# A nanobody against a HEAT repeat protein, mutation by mutation

A tryptophan sits on one helix of our target, a HEAT repeat protein from Pseudomonadota, in a site that also holds aliphatic and acidic side chains. We compare a ranked series of variants of a 122-residue nanobody directed at this surface. All structures and binding effects here are computed rather than measured, and may be mistaken.

Target sequence: MIARGVPDELLYVPIVISMDPPDFQWSQAICISLASHPHVNVRGNAILGFGHLARTCRRIDAAAVVPLIAAALQDESAYVRGHADDAAGDLLHYLDVRVPGHES

Starting nanobody: EVQLVESGGGLVQPGGSLTLSCAASGFTVSISPMAWYRQAPGKKRELVAGIFEGLPDYYMDSVKGRFTISRDNAKNSVYLQMNSLRAEDTAVYYCARLNGLSPPVSEDNFSWGQGTLVTVSS

Here is the predicted structure of the unmutated complex.
Amino acid sequence: MIARGVPDELLYVPIVISMDPPDFQWSQAICISLASHPHVNVRGNAILGFGHLARTCRRIDAAAVVPLIAAALQDESAYVRGHADDAAGDLLHYLDVRVPGHES
Amino acid sequence: EVQLVESGGGLVQPGGSLTLSCAASGFTVSISPMAWYRQAPGKKRELVAGIFEGLPDYYMDSVKGRFTISRDNAKNSVYLQMNSLRAEDTAVYYCARLNGLSPPVSEDNFSWGQGTLVTVSS
């Protein structure tokens, strides 16, 4: 589990590994792992990372990722919902993949 | 200041073993994605193995079953156990931290060690 009191060291992990992905599968797995993090900025950045991967790798595991973005569109946090909207837009733009609940 | 210091490289015969070490300072290894990369002469640096809390370890296909990445959180260190070494494993091995956007806007979003040379030769 992720250690208490270290969200600052995790904040940019999903951004870095999705904008300059060392390996698509591993970067996607990291973002999936962080997408449920209790800290709103960490999970929101993980959700945004899926949009980045759509742009940088031109692929996504839609079966794994689309439900996560769809849930994030209903997240309690406006930060997470905003990033979910951005990620859903990127999936549509770069991959022609639609996320339920995203206004097209 | 973030520092990564690799050690444990050397000359080894095919089929032999080596353990590489990466001592980290300036950040917490246990919560960072950490990786080993390698670069052979005339080739681009390639990802060998990766470790991140809560996920299965990552390995490139050619090293699966032969290499094991691990970490020691108390020593803030990462290791690469390399078994059944082959000539094609000859390279400089680099430890990397895949975390943090410091001000550079370049490809240097990762932190790198100086590298440690592994030579597999008969």
């Amino acid at each position: 589990m992720i250690a208490r009191g270290v969200p600052d060291e995790l904040l940019y992990v999903p951004i870095v590994i999705s904008m300059d992905p060392p390996d698509f599968q591993w970067s996607q797995a990291i973002c999936i792992s962080l997408a449920s993090h209790p800290h709103v900025n960490v999970r929101g950045n993980a959700i945004l990372g899926f949009g980045h991967l759509a742009r940088t790798c031109r692929r996504i595991d839609a079966a794994a990722v689309v439900p996560l973005i769809a849930a994030a569109l209903q997240d309690e946090s406006a930060y997470v919902r905003g990033h979910a909207d951005d990620a859903a837009g990127d999936l549509l733009h770069y991959l022609d993949v639609r996320v339920p609940g995203h206004e097209s | 200041e973030v520092q990564l210091v690799e050690s444990g490289g050397g000359l080894v015969q095919p089929g032999g073993s080596l353990t590489l070490s990466c001592a980290a300072s300036g950040f917490t290894v246990s919560i960072s994605p950490m990786a080993w990369y390698r670069q052979a002469p005339g080739k681009k640096r390639e990802l060998v193995a990766g470790i991140f809390e809560g996920l299965p370890d990552y390995y490139m296909d050619s090293v699966k079953g032969r290499f094991t990445i691990s970490r020691d959180n108390a020593k803030n260190s990462v290791y690469l156990q390399m078994n059944s070494l082959r000539a094609e494993d000859t390279a400089v091995y680099y430890c990397a931290r895949l975390n943090g956007l410091s001000p550079p806007v370049s490809e240097d979003n990762f932190s790198w060690g100086q590298g440690t040379l592994v030579t597999v030769s008969s």

Numbering is sequential along each chain and follows no antibody scheme. At the start, binder A35, Y58 and L98 surround the tryptophan, target W26. Binder P33, F52 and L55 meet target I30, while binder I31 and N99 reach target E9. Each round mutates the best design so far, which we call the reference.

## Round 1: P33Y + G50R

With P33Y + G50R, the predicted affinity for the target falls sharply. In the reference, P33 in CDR1 rests against target V13 and I30, and G50 in CDR2 grazes target W26. The mutant cannot be placed reliably on the target. Crowding by the larger side chains is plausible, but we cannot separate their effects. We keep the starting design.

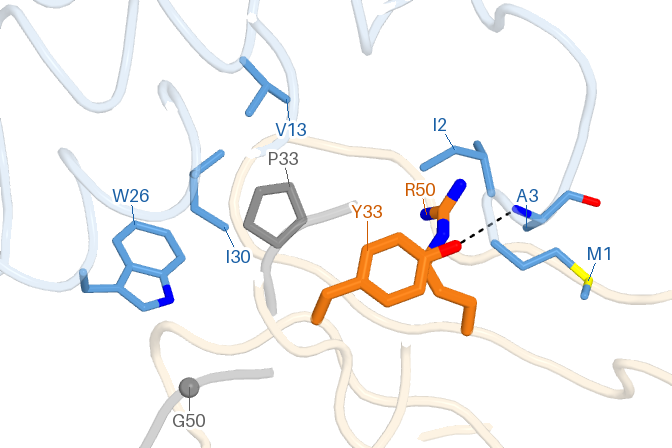
P33Y + G50R, with old side chains in gray, new ones in orange and target residues, including V13, W26 and I30, in blue. Here and below, any dashes link polar atoms that lie close in one sampled model; a bond that most other predictions lack is treated as absent in the text.

## Round 2: N99H + L101F

The N99H + L101F pair greatly reduces predicted affinity. In the reference CDR3, N99 hydrogen-bonds to the backbone of target E9 and touches V13, while binder L101 brushes target Y12 and V16. No dependable complex emerges for the mutant, so loss of that hydrogen bond is only a possible cause. Both mutations are dropped.

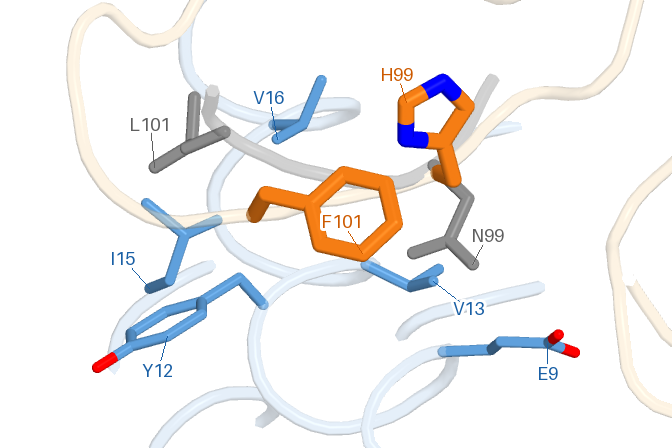
N99H + L101F with target E9, Y12, V13, I15 and V16.

## Round 3: P33V + L55V

For P33V + L55V, modelled binding is higher. Valine at binder position 33 keeps target I30 and exchanges V13 for W26. In CDR2, V55 retains target A29 and I30 but gives up S33.

CDR3 adjusts too: L98 moves from target P22 and W26 to V13 and V16, and binder R97 forms a salt bridge with target E9. Binder I31 leaves that glutamate. Compact valines may let the surfaces settle together better, although neither earns individual credit. This variant becomes the reference.

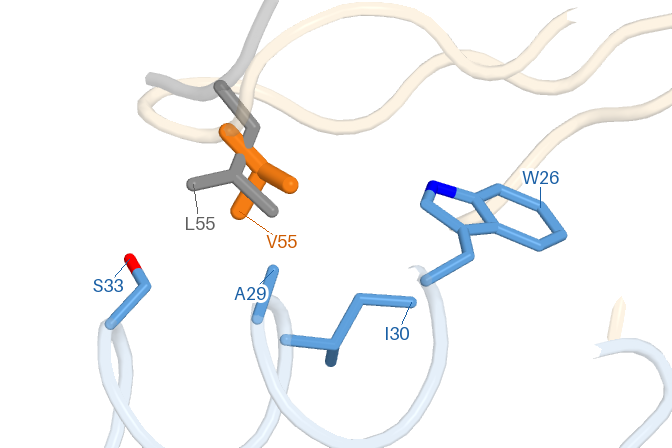
L55V with target W26, A29, I30 and S33.

## Round 4: I31F

The predicted effect of I31F, judged against the reference, is about neutral. The CDR1 isoleucine touches target P7, whereas phenylalanine lies against target E9. Trading one contact for another seems to bring no net benefit, and I31 stays.

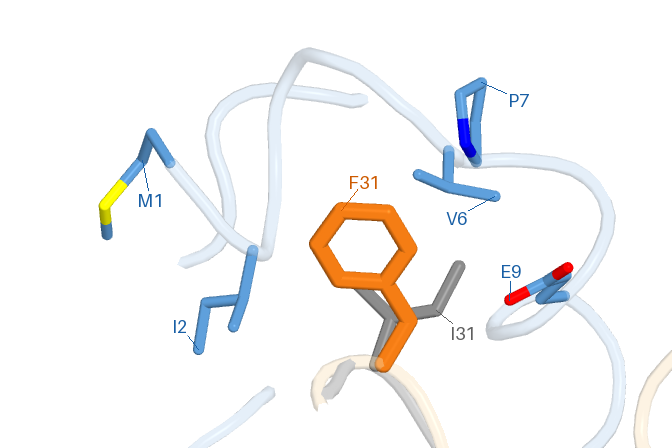
I31F with target residues including P7 and E9.

## Round 5: F52R + N109D

In the predictions, F52R + N109D appears to compromise binding severely. F52 in CDR2 sits on a hydrophobic patch of target L10, I30 and L34; arginine only skims L10, S33 and L34. N109 in CDR3 touches target V16 and hydrogen-bonds to D20, while aspartate holds no lasting contact.

Either change could hurt: a charge suits the hydrophobic patch poorly, and aspartate replaces a hydrogen-bond donor with a group that may repel target D20. We keep neither.

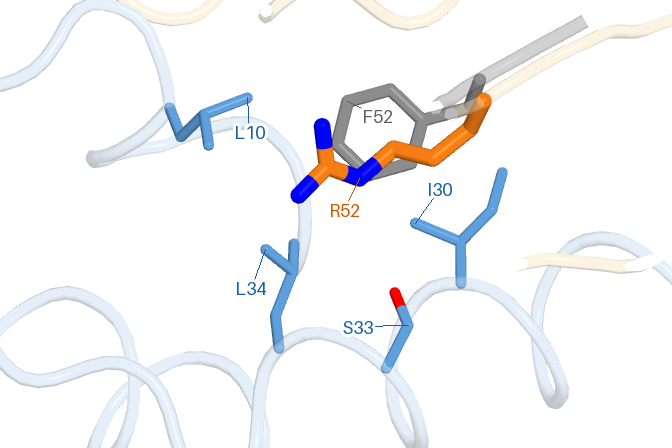
F52R with target L10, I30, S33 and L34.

## Round 6: P104R

With P104R, computed affinity stays roughly where it was. The CDR3 proline lies on target I15 and V16, and arginine finds no stable partner. Gains elsewhere may compensate: binder T28 and I31 engage target E9, and binder V105 reaches target M19. The reference is unchanged.

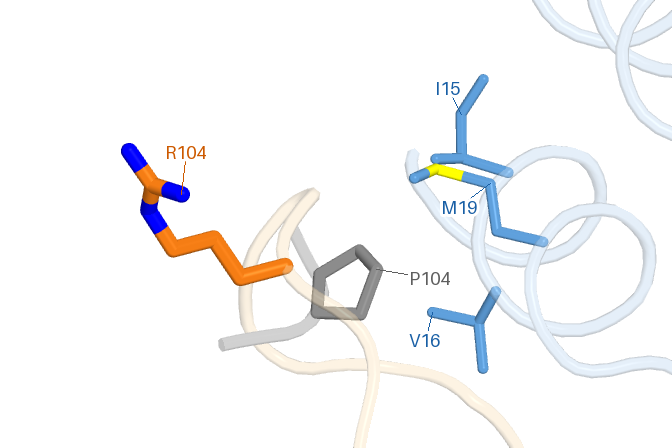
P104R with target I15, V16 and M19.

## Round 7: L101D

The L101D substitution enhances predicted affinity. Leucine at this CDR3 position contacts target D8 and E9, while aspartate keeps only D8. Binder I31 regains target E9, and binder R97 loses its salt bridge.

We would normally expect an acid beside other acids to be unfavorable, and these contacts do not explain the gain. D101 joins the reference.

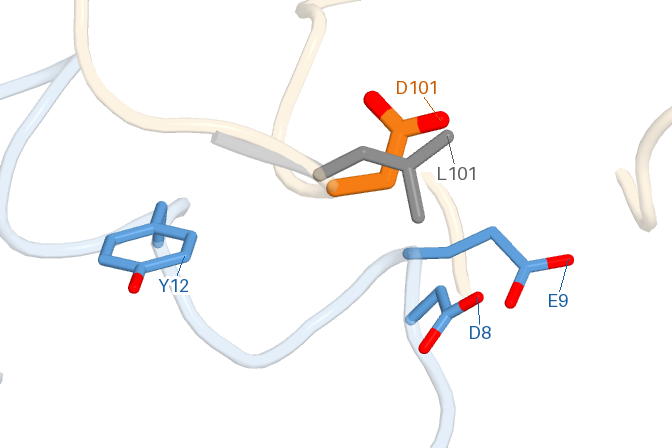
L101D with target D8, E9 and Y12.

## Round 8: G54D + R97F

For G54D + R97F, predicted binding is lower. G54 in CDR2 has only a glancing contact with target S33, as does R97 in CDR3 with target E9. Neither replacement touches the target consistently. Losing glycine's flexibility or a positive charge near an acidic surface might matter, but we cannot tell which. Both mutations are discarded.

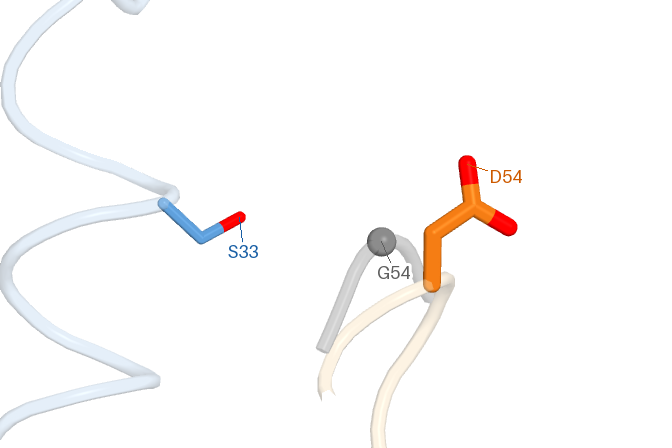
G54D with target S33.

## Round 9: Y58Q + P103G

The computed effect of Y58Q + P103G on binding is essentially neutral. Y58 in CDR2 covers target D23 and W26, and glutamine retains W26. In CDR3, glycine loosens the contact that P103 makes with target Y12. The trimmed contacts seem dispensable, but the reference stands.

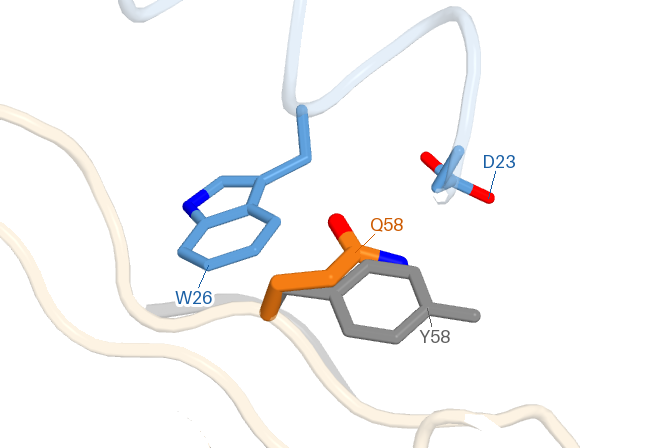
Y58Q with target D23 and W26.

## Round 10: I31L + P103M

As modelled, I31L + P103M appears to be neutral. Leucine at binder position 31 touches target P7 and E9, just as its isomer does. Methionine at 103 keeps target Y12 and adds I15. An extra contact evidently need not improve a design, and we adopt neither mutation.

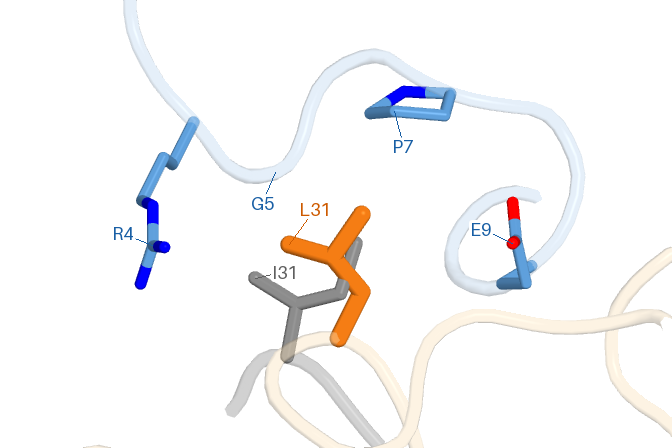
I31L with target R4, G5, P7 and E9.

## Round 11: G50P + S102T

With G50P + S102T, expected affinity drops steeply. Binder G50 lies just within reach of target W26, and S102 in CDR3 lightly touches target Y12 and V16. The mutant yields no trustworthy binding geometry. Proline may distort the backbone at position 50, though threonine could also contribute. The reference stays.

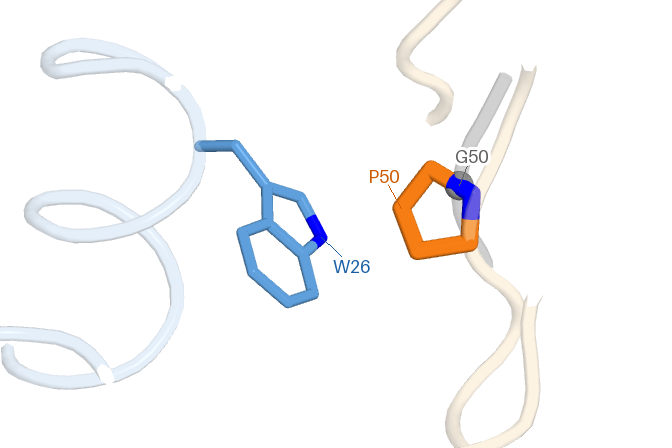
G50P with target W26.

## Round 12: L98W + P103M

The L98W + P103M pair reduces predicted affinity. Binder L98 nestles against target V13, V16 and I17; tryptophan keeps I17 but turns to P22 and W26. Binder M103 holds target Y12, as proline does. Binder P104 also gains that tyrosine, and binder G100 adds a backbone hydrogen bond to target L11.

Since P103M is tolerated in round 10, suspicion falls on the tryptophan and its departure from target V13 and V16. Neither mutation is kept.

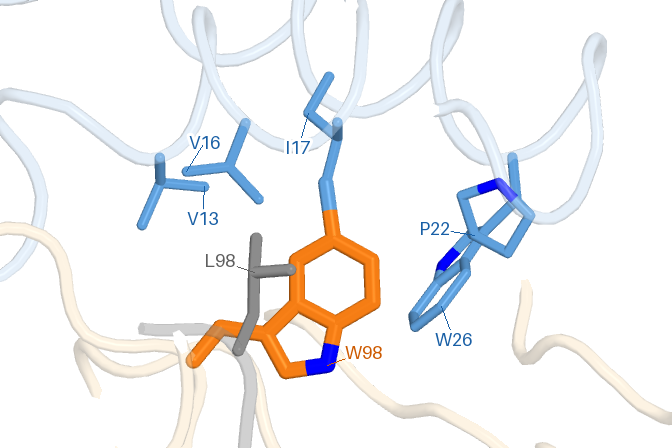
L98W with target V13, V16, I17, P22 and W26.

## Round 13: G50F

For G50F, computed binding is far lower. Phenylalanine presses against target W26, which glycine hardly reaches. Binder R97 recovers its salt bridge to target E9, while binder D101 loses target D8.

Here position 50 is tested alone. Together with rounds 1 and 11, the result suggests that the fit near target W26 depends on glycine's small size or backbone freedom. G50 stays.

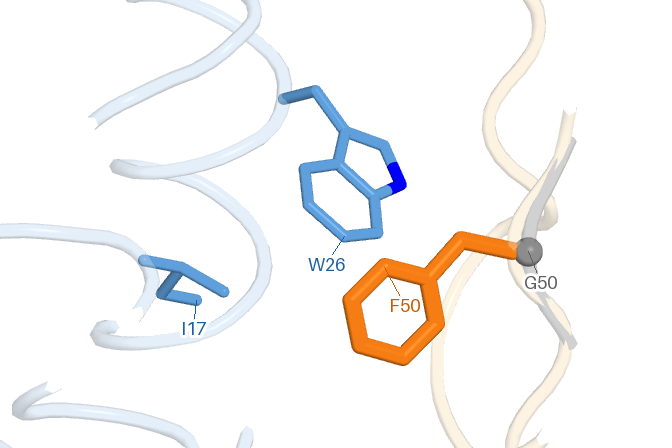
G50F with target I17 and W26, the old binder overlaid on the new pose.

## Round 14: M34F + D101R

The predicted effect of M34F + D101R on binding is a large reduction. Position 34 in CDR1 only grazes target W26, before and after. Arginine at 101 leaves target D8 for a faint touch on Y12. Binder R97 bridges to target E9 and binder S102 gains target Y12, but binder I31 loses the glutamate and G100 loses its backbone hydrogen bond to the tyrosine.

Residue 34 typically points into the nanobody core, so a disturbed fold and a shifted CDR3 are both possible causes. We discard the pair.

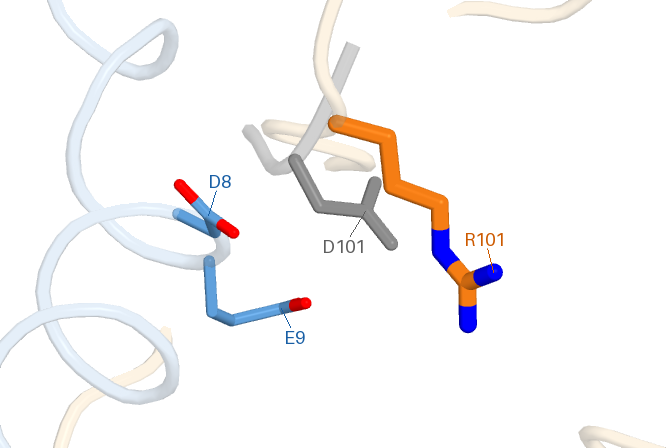
D101R with target D8 and E9.

## Round 15: F27S + L98W

By prediction, F27S + L98W appears to weaken binding. Position 27 in CDR1 scarcely meets target E9 with either side chain. Binder W98 again trades target V13 and V16 for P22 and W26, although binder V33 and P104 pick up target V13 and Y12, respectively. The repeated pattern strengthens the case against L98W without isolating it. The reference holds.

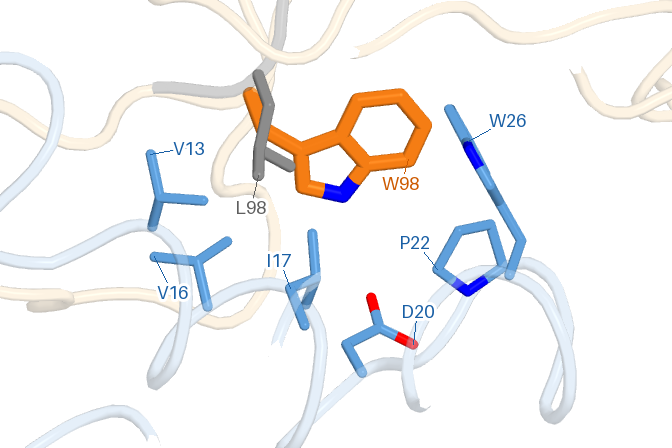
L98W with target V13, V16, I17, D20, P22 and W26.

## Round 16: T28E + D101Y

With T28E + D101Y, modelled affinity falls. T28 in CDR1 lightly touches target E9, and glutamate loses that contact, perhaps through repulsion. Tyrosine at 101 leaves target D8 and only brushes Y12 and V16. Binder A35 and V105 gain target W26 and M19, respectively, while binder P104 loses target V16. Either mutation may be responsible, and neither is retained.

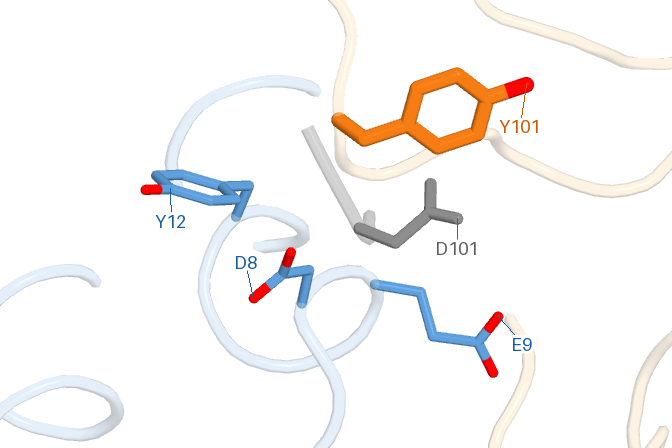
D101Y with target D8, E9 and Y12.

## Round 17: D57P + F110W

The D57P + F110W pair enhances predicted affinity. In CDR3, F110 hardly reaches target P22, whereas tryptophan rests against target W26. Binder P104 also gains target M19. Position 57 in CDR2 has no persistent target contact in either form.

The new aromatic contact is an appealing explanation, but proline could help indirectly by stiffening CDR2. Both mutations are carried forward.

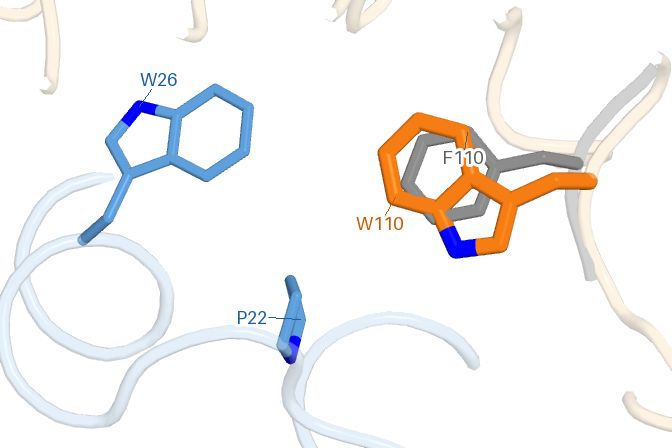
F110W with target P22 and W26.

## The resulting design

The best design carries P33V + L55V + D57P + L101D + F110W. It is predicted to bind far better than the start, and its interface is modelled with confidence.

Final nanobody: EVQLVESGGGLVQPGGSLTLSCAASGFTVSISVMAWYRQAPGKKRELVAGIFEGVPPYYMDSVKGRFTISRDNAKNSVYLQMNSLRAEDTAVYYCARLNGDSPPVSEDNWSWGQGTLVTVSS

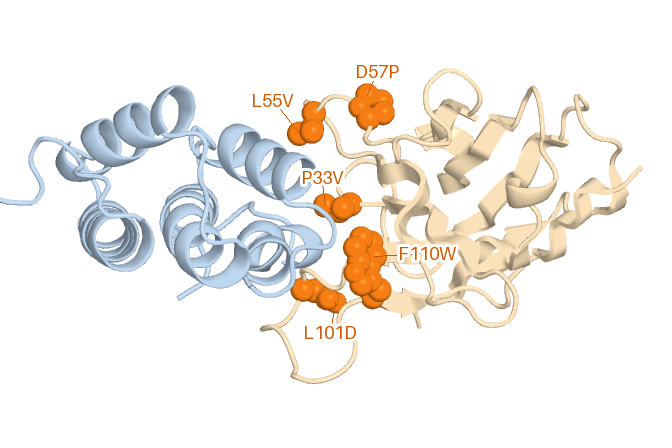
The whole final complex, with the target in pale blue, the binder in pale orange and side chains that differ from the start as orange spheres.

## What this target wants from a binder

The predictions favor closely fitted hydrophobic side chains. Binder V33, L47, Y58 and W110 surround target W26, with glycine preferred at binder position 50. Compact valines at 33 and 55 join aromatic F52 around target I30. Binder L98 supplies an aliphatic group for target V13, V16 and I17.

Among polar contacts, the favored design hydrogen-bonds binder N109 to target D20, and uses backbone hydrogen bonds between binder T28 and target E9 and between binder G100 and target Y12. Aspartate is favored at 101 for reasons the contacts leave unclear. Binder positions 31, 58, 103 and 104 tolerate the alternatives seen in the neutral rounds.

The predictions argue most clearly against bulk at position 50. On the less certain evidence of paired mutations, they also disfavor proline there, a charge at 52 or 109, tryptophan at 98 and large side chains at 101.